The target is a bacterial glyoxalase/bleomycin resistance protein/dioxygenase superfamily protein.

Target sequence: MITSSLQSIMIYAKDMQKTALFYTKHFNFQSNKEITDGLIELNSESGNIQILIHQAAKSLKTGQANIKLVFSVVDLNAFKQQAFENGLVFGVTHQANGYQFSNTKDPDGNSISISSRRYR

Starting minibinder sequence: GKTLLAELTSKKFKVEEKPDGSLEITSNVSGKVEKDPAKRSLDLKINGYTLQMFYLPDFDPKKPKSKAITQIYDDDFEDKEQKEAFIAALKALN

Here is the predicted structure of the unmutated complex.
Amino acid sequence: MITSSLQSIMIYAKDMQKTALFYTKHFNFQSNKEITDGLIELNSESGNIQILIHQAAKSLKTGQANIKLVFSVVDLNAFKQQAFENGLVFGVTHQANGYQFSNTKDPDGNSISISSRRYR
Amino acid sequence: GKTLLAELTSKKFKVEEKPDGSLEITSNVSGKVEKDPAKRSLDLKINGYTLQMFYLPDFDPKKPKSKAITQIYDDDFEDKEQKEAFIAALKALN
Repeated sequence: MITSSLQSIMIYAKDMQKTALFYTKHFNFQSNKEITDGLIELNSESGNIQILIHQAAKSLKTGQANIKLVFSVVDLNAFKQQAFENGLVFGVTHQANGYQFSNTKDPDGNSISISSRRYR
Repeated sequence: GKTLLAELTSKKFKVEEKPDGSLEITSNVSGKVEKDPAKRSLDLKINGYTLQMFYLPDFDPKKPKSKAITQIYDDDFEDKEQKEAFIAALKALN
């Protein structure tokens, strides 16, 4: 059987450096922020998933993907407070079965969430 | 030592729609002596949602015009009807 794995997610950004800073600042990704082969690479110390940032075409309409990045957090309210102090505002807290989540937007209008589901 | 926690002083919410369709919500708050000095926000339960109002950095518990702010995004709601119902529920507190 031939198998595959999900290793990378591509984000098309209007400003590659601004989007790279957003994810490194708020979600603990690591990057040298250099463009290599047309991409900025963001790596997570604790995760297996890489973010690749590509320059968006000028005509690209943002925020149209029906896919959302979800970041795991243990203490949702504490994370939201820290994010607010660093300039990122999360929306309402949603209560699910045994966990909570909250939504925000990245600089390119992509919806993202934080969630405690992993720790329920 | 005394601990500060803000409460809404007037329940008059200012709602501004941003160009990206998100809503910015502002309200007046005042401080109260409480046990949790690290808490820099208020939680409100409105229409099944928990709205977290963050104190602005210049918060002064003795000022009648100290403010808290939050935002709500389009994907916090299932549809336009639910968004409008939430806004109506929020304004009914005014």

Structures and outcomes alike are computed, not measured, so every verdict on binding rests on a predicted interface.

Q: What happens on changing the binder's aspartate 74 to proline and aspartate 76 to glutamate? Both lie in a loop. Asp74 has no lasting target contact, while Asp76 rests against target Val92 and hydrogen-bonds to His94 and Asn103.

A: A predicted loss, so the start remains the working design. The variant has no reliable placement on the target. Proline may strain the loop, or glutamate may overreach its partners.

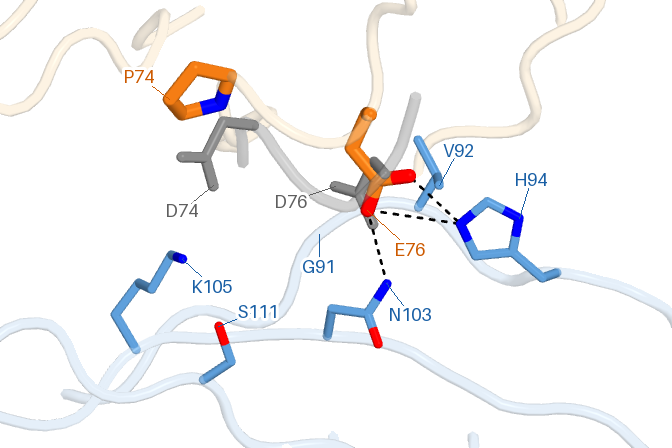
Aspartate 74 to proline and aspartate 76 to glutamate near target Val92, His94, Asn103 and Lys105, with old side chains gray, new ones orange and target residues blue. Throughout, dashed lines are the polar contacts of just the one model drawn; the text goes by what most predictions agree on, which may be fewer bonds.

Q: What about aspartate 76 to threonine alone, where the binder meets target Val92, His94 and Asn103?

A: The predicted loss is large, and the pose is uncertain. A branched, neutral side chain probably cannot reproduce aspartate's hydrogen bonds.

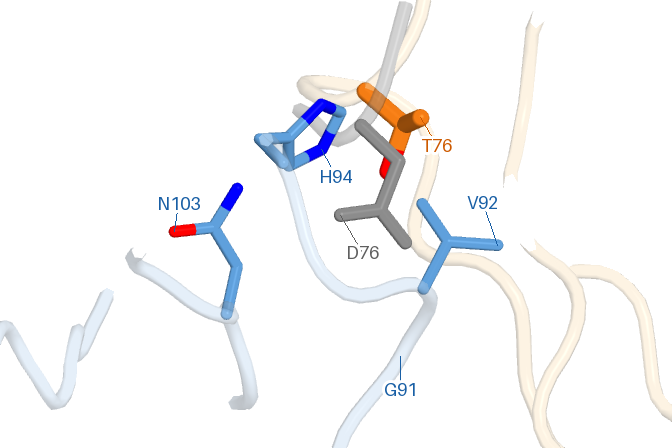
Aspartate 76 to threonine beside target Val92, His94 and Asn103.

Q: How does aspartate 76 to glutamine fare against those same partners?

A: It brings a large predicted loss, with no dependable pose. Glutamine can hydrogen-bond, but its extra length or missing charge may not suit the site.

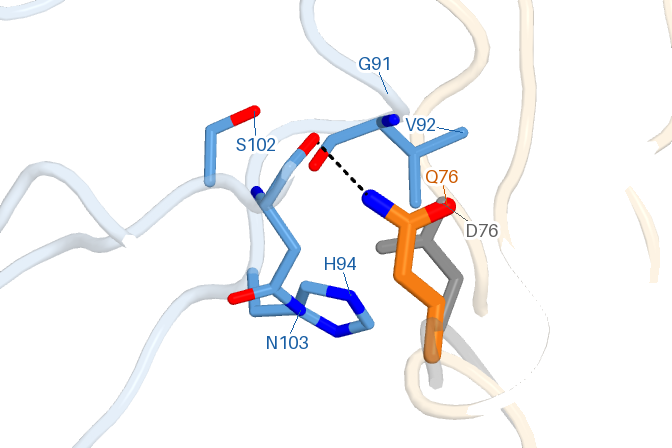
Aspartate 76 to glutamine near target Val92, His94, Ser102 and Asn103.

Q: And aspartate 76 to asparagine, putting an amide in place of the acid that bonds to target His94 and Asn103?

A: Again a large predicted loss and an unsettled pose. Asparagine is nearly the same shape, which suggests that the charge or the paired acceptor oxygens of aspartate matter.

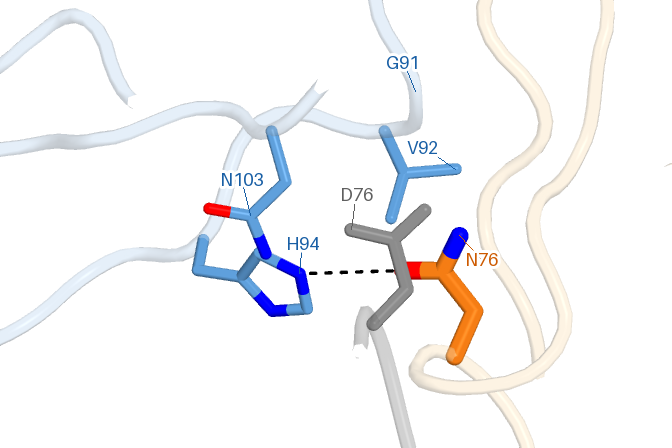
Aspartate 76 to asparagine beside target Val92, His94 and Asn103.

Q: What follows from threonine 70 to glutamine with aspartate 76 to leucine? Thr70, on the binder's sixth strand, grazes target Val89 and Phe90, while Asp76 bonds to target His94 and Asn103.

A: A large predicted loss follows, without a trustworthy pose. Leucine cannot make those hydrogen bonds, though glutamine may contribute too.

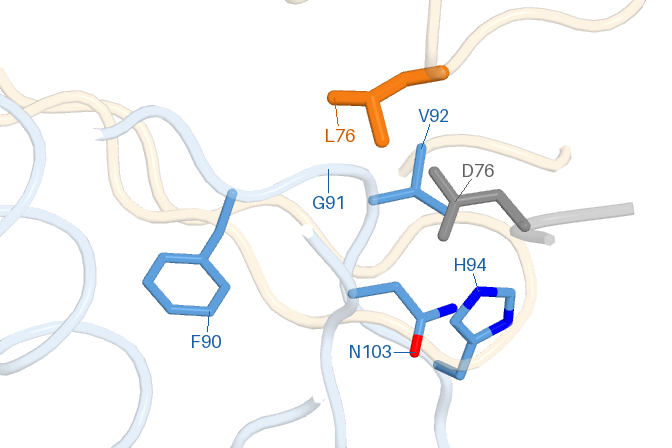
Aspartate 76 to leucine, laid onto the earlier pose, near target Val92, His94 and Asn103.

Q: What of arginine 40 to tyrosine with aspartate 75 to alanine, both in binder loops? Arg40 leans on target Gln81. Asp75 forms a salt bridge with target Lys68 and hydrogen-bonds to Ser111 and, through its backbone, Asn103.

A: This design shows a predicted loss and cannot be placed with confidence. Removing the salt bridge is a plausible cause, but the edits cannot be separated.

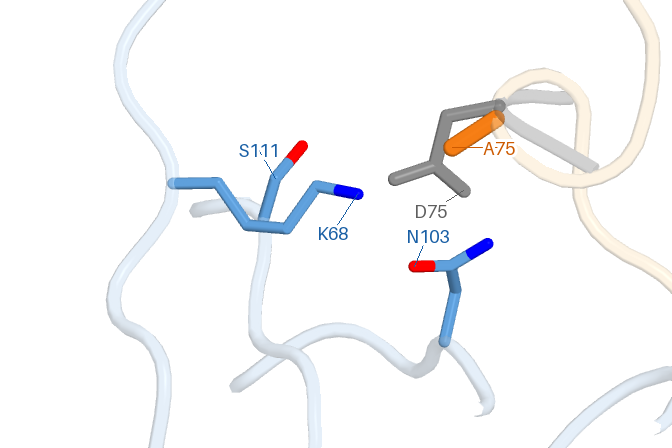
Aspartate 75 to alanine near target Lys68, Asn103 and Ser111.

Q: What does aspartate 74 to glutamate do, at a loop position with no persistent target contact?

A: The prediction is essentially unchanged, and the working design stays. Glutamate finds no steady partner either, so the added length seems to matter little.

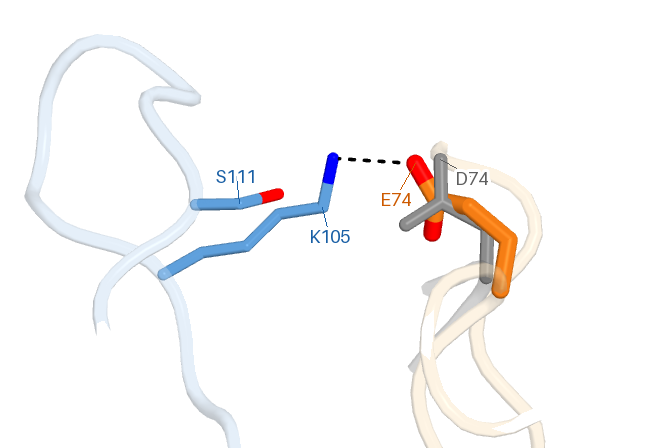
Aspartate 74 to glutamate near target Lys105 and Ser111.

Q: How does threonine 70 to serine fare, where the binder's strand brushes target Val89 and Phe90?

A: It gives a large predicted gain and becomes the working design. Ser70 only grazes target Val89. Binder Leu51 now rests on target Val92, while binder Asp75 loses its hydrogen bond to target Ser111. Dropping a methyl group may let the strands settle differently, but the contacts do not explain the size of the gain.

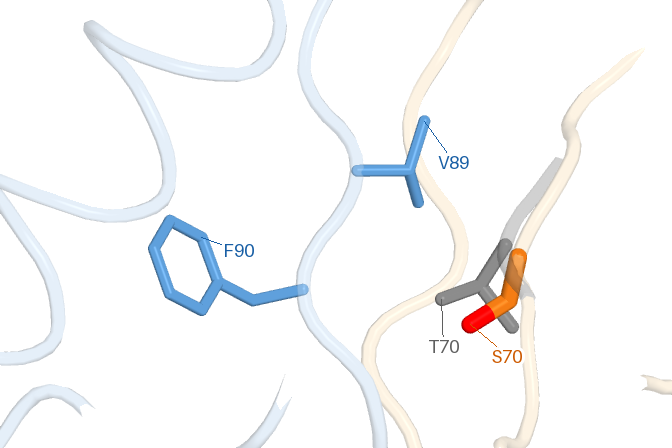
Threonine 70 to serine beside target Val89 and Phe90.

Q: With Ser70 carried forward, what about aspartate 74 to serine plus aspartate 75 to phenylalanine? Binder Asp74 now forms a salt bridge with target Lys105, and Asp75 pairs with target Lys68 and touches Asn103.

A: The result is a large predicted loss, with no reliable pose. Removing both acids probably leaves the two target lysines without partners.

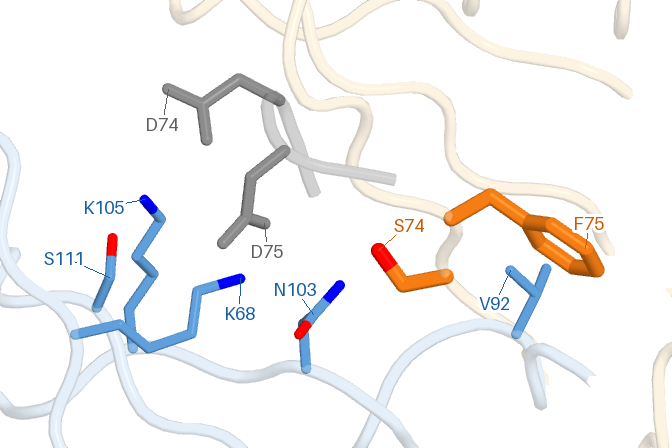
Aspartate 74 to serine and aspartate 75 to phenylalanine, laid onto the earlier pose, near target Lys68, Asn103 and Lys105.

Q: What comes of leucine 56 to proline, at a binder loop residue that lightly touches target Phe84?

A: A large predicted loss, and the placement becomes doubtful. With so little contact at stake, proline more likely disturbs the backbone just after the fifth strand.

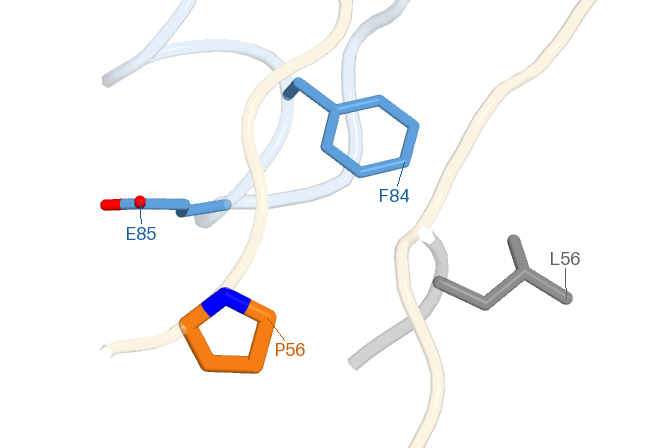
Leucine 56 to proline, laid onto the earlier pose, near target Phe84 and Glu85.

Q: What about phenylalanine 54 to serine with tyrosine 73 to glutamine? Phe54, on the binder's fifth strand, lies against Lys80, Gln81 and Phe84 of a target helix. Tyr73, in a binder loop, nestles among target Val89, Phe90, Gly91, Asn103, Thr104 and Lys105, hydrogen-bonding to Thr104 and the Val89 backbone.

A: Together they cause a large predicted loss and leave the pose unresolved. Smaller polar side chains probably cannot cover the surfaces these rings did.

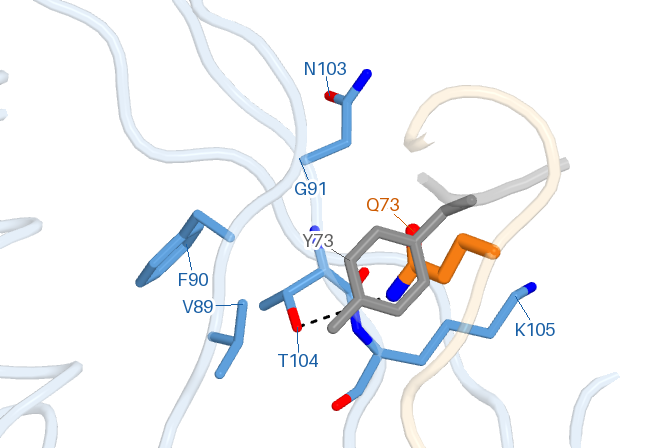
Tyrosine 73 to glutamine among target Val89, Phe90, Thr104 and Lys105.

Q: And isoleucine 69 to threonine with tyrosine 73 to alanine? Ile69, on the binder's sixth strand, contacts target Phe84, while Tyr73 bridges target Val89 and Thr104.

A: This too is a large predicted loss, lacking a dependable pose. Both edits remove nonpolar surface, and either could be responsible.

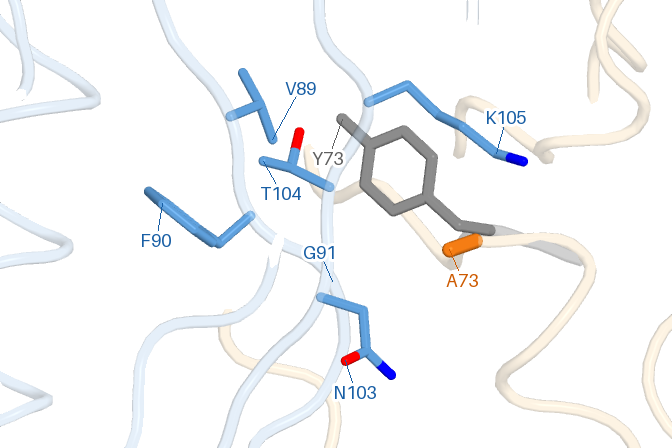
Tyrosine 73 to alanine among target Val89, Gly91, Thr104 and Lys105.

Q: What does tyrosine 73 to arginine do alone, in that niche between target Val89 and Thr104?

A: The predicted loss is large, with no clear placement. Flexible arginine probably fits less well than the ring, and it brings positive charge near target Lys105.

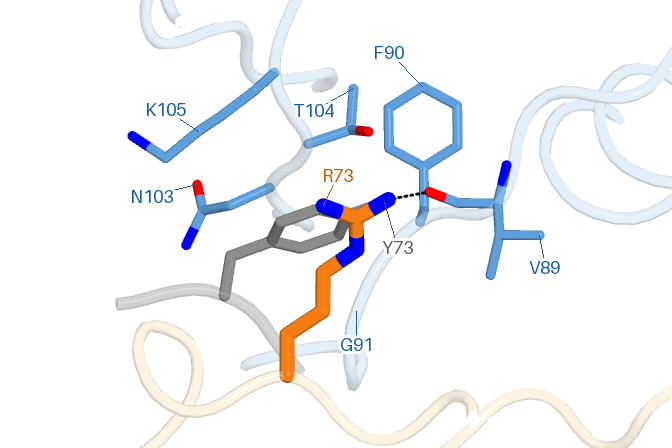
Tyrosine 73 to arginine among target Val89, Asn103, Thr104 and Lys105.

Q: How about serine 70 to isoleucine, where the binder just reaches target Val89?

A: It produces a large predicted loss. Ile70 has no steady target contact. Binder Thr50 loses its backbone hydrogen bond to target Thr93, and binder Tyr49 leaves target His94. New links form from binder Arg40 to target Glu85 and from binder Asp76 to the target Val92 backbone. A bulky, branched residue here may shift the strands out of alignment, consistent with serine outperforming threonine.

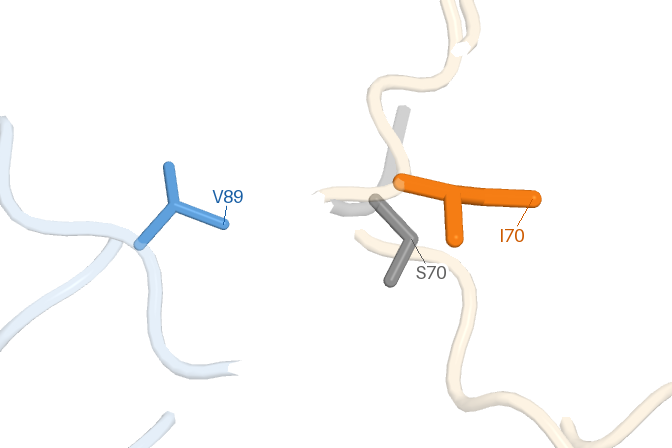
Serine 70 to isoleucine near target Val89.

Q: What happens with leucine 56 to phenylalanine, at the binder's glancing contact with target Phe84?

A: The prediction holds level, so the working design keeps leucine. The new ring lies against target Phe84, and binder Arg40 gains a salt bridge with target Glu85, yet these contacts apparently add little.

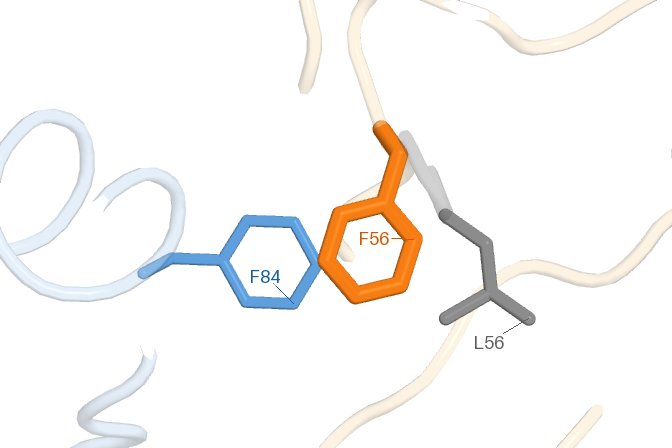
Leucine 56 to phenylalanine beside target Phe84.

Q: What of glutamine 71 to tryptophan with aspartate 75 to glutamate? Gln71, on the binder's sixth strand, rests on target Val89, and Asp75 meets target Lys68 and Asn103.

A: A large predicted loss results. Trp71 touches target Phe84 as well as Val89, and Glu75 keeps its partners while adding a salt bridge to target Lys105 and a hydrogen bond to Ser111. These richer contacts do not explain the loss, though the larger side chains may introduce strain.

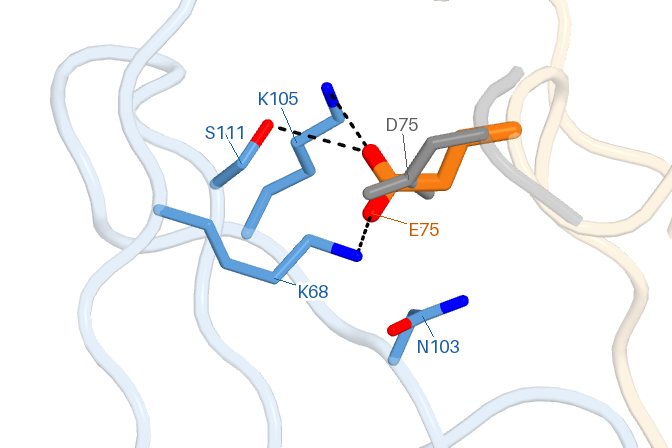
Aspartate 75 to glutamate near target Lys68, Asn103, Lys105 and Ser111.

Q: How does phenylalanine 54 to glutamate fare, where the binder's ring covers target Lys80, Gln81 and Phe84?

A: It suffers a large predicted loss, and no convincing pose emerges. Despite the nearby lysine, this helix face seems to prefer nonpolar cover to a charge.

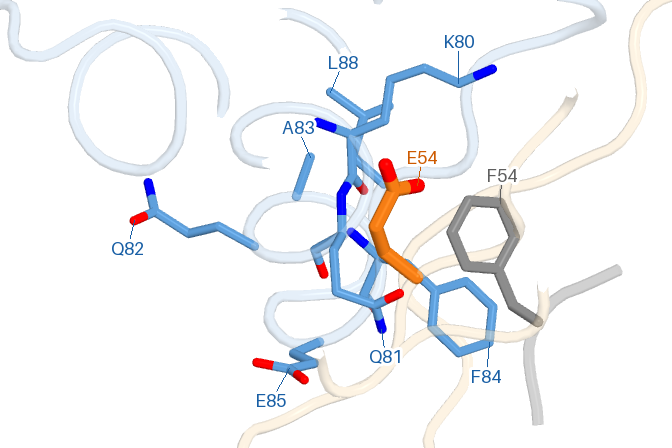
Phenylalanine 54 to glutamate, laid onto the earlier pose, near target Lys80, Gln81, Phe84 and Glu85.

Q: What about tyrosine 55 to phenylalanine with glutamine 71 to alanine? Tyr55, on the binder's fifth strand, skims target Phe84, and Gln71 rests on target Val89.

A: The pair brings a predicted gain, and both edits join the working design. Phe55 and Ala71 keep those same contacts, which therefore offer no explanation. Shedding polar groups beside nonpolar target residues may help, but neither edit can be credited alone.

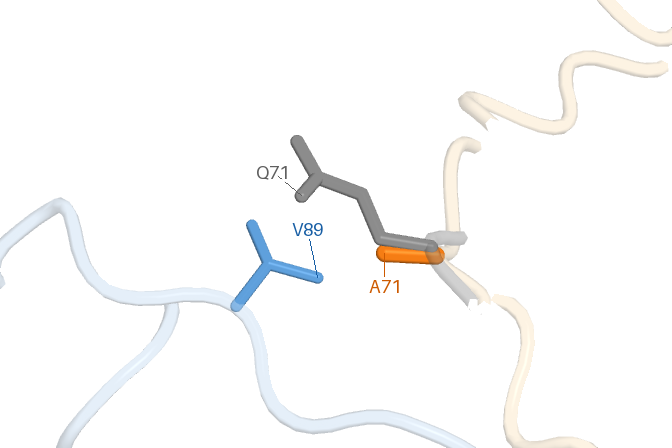
Glutamine 71 to alanine beside target Val89.

Q: What follows from serine 70 to alanine with alanine 71 to leucine? Binder Ser70 now grazes target Val89 and Phe90, and Ala71 sits against target Val89.

A: The predicted loss is large. Ala70 has no steady target contact, Leu71 still meets target Val89, and binder Arg40 leaves target Gln81. Leucine may crowd the interface, or the serine hydroxyl may be missed.

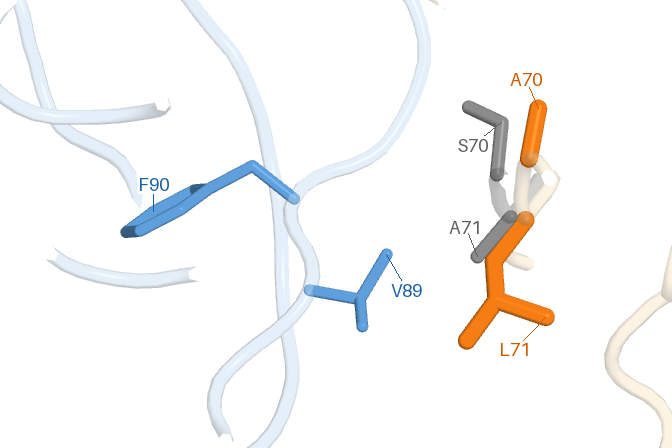
Serine 70 to alanine and alanine 71 to leucine near target Val89 and Phe90.

The best design overall carries threonine 70 to serine, tyrosine 55 to phenylalanine and glutamine 71 to alanine. It shows a large predicted gain over the start, with a confidently modelled interface.

Final sequence: GKTLLAELTSKKFKVEEKPDGSLEITSNVSGKVEKDPAKRSLDLKINGYTLQMFFLPDFDPKKPKSKAISAIYDDDFEDKEQKEAFIAALKALN

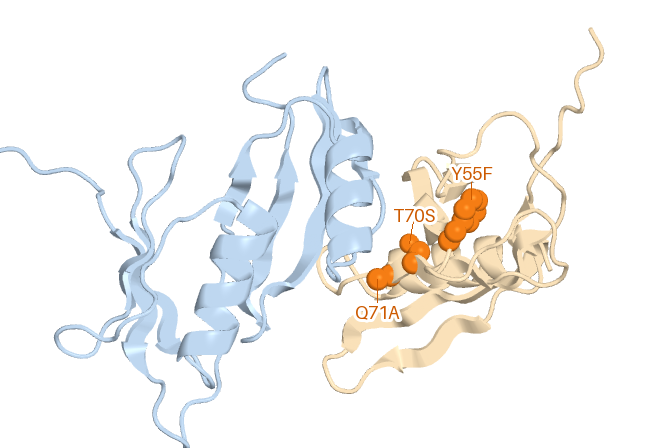
The whole final complex, with the target pale blue, the binder pale orange and the side chains that differ from the start as orange spheres.

The predictions favor a binder with two aromatic anchors: Phe54 against the target helix around Phe84, and Tyr73 hydrogen-bonded between target Val89 and Thr104. They also favor an acidic binder loop, with Asp74 and Asp75 facing target Lys105 and Lys68, and specifically aspartate at position 76 for target His94 and Asn103. In support, binder Thr50 pairs backbones with target Thr93, binder Tyr49, Leu51 and Phe86 gather around target Val92, binder Ile69 meets target Phe84, and binder Arg40 reaches target Gln81 and Glu85.

Near target Val89, small binder side chains do best: serine at 70 and, alongside phenylalanine at 55, alanine at 71. The predictions argue against bulk at 70 and probably 71, proline at 56, charged replacements for the aromatic anchors, and stripping the loop of its acids. Added contacts alone do not ensure stronger predicted binding.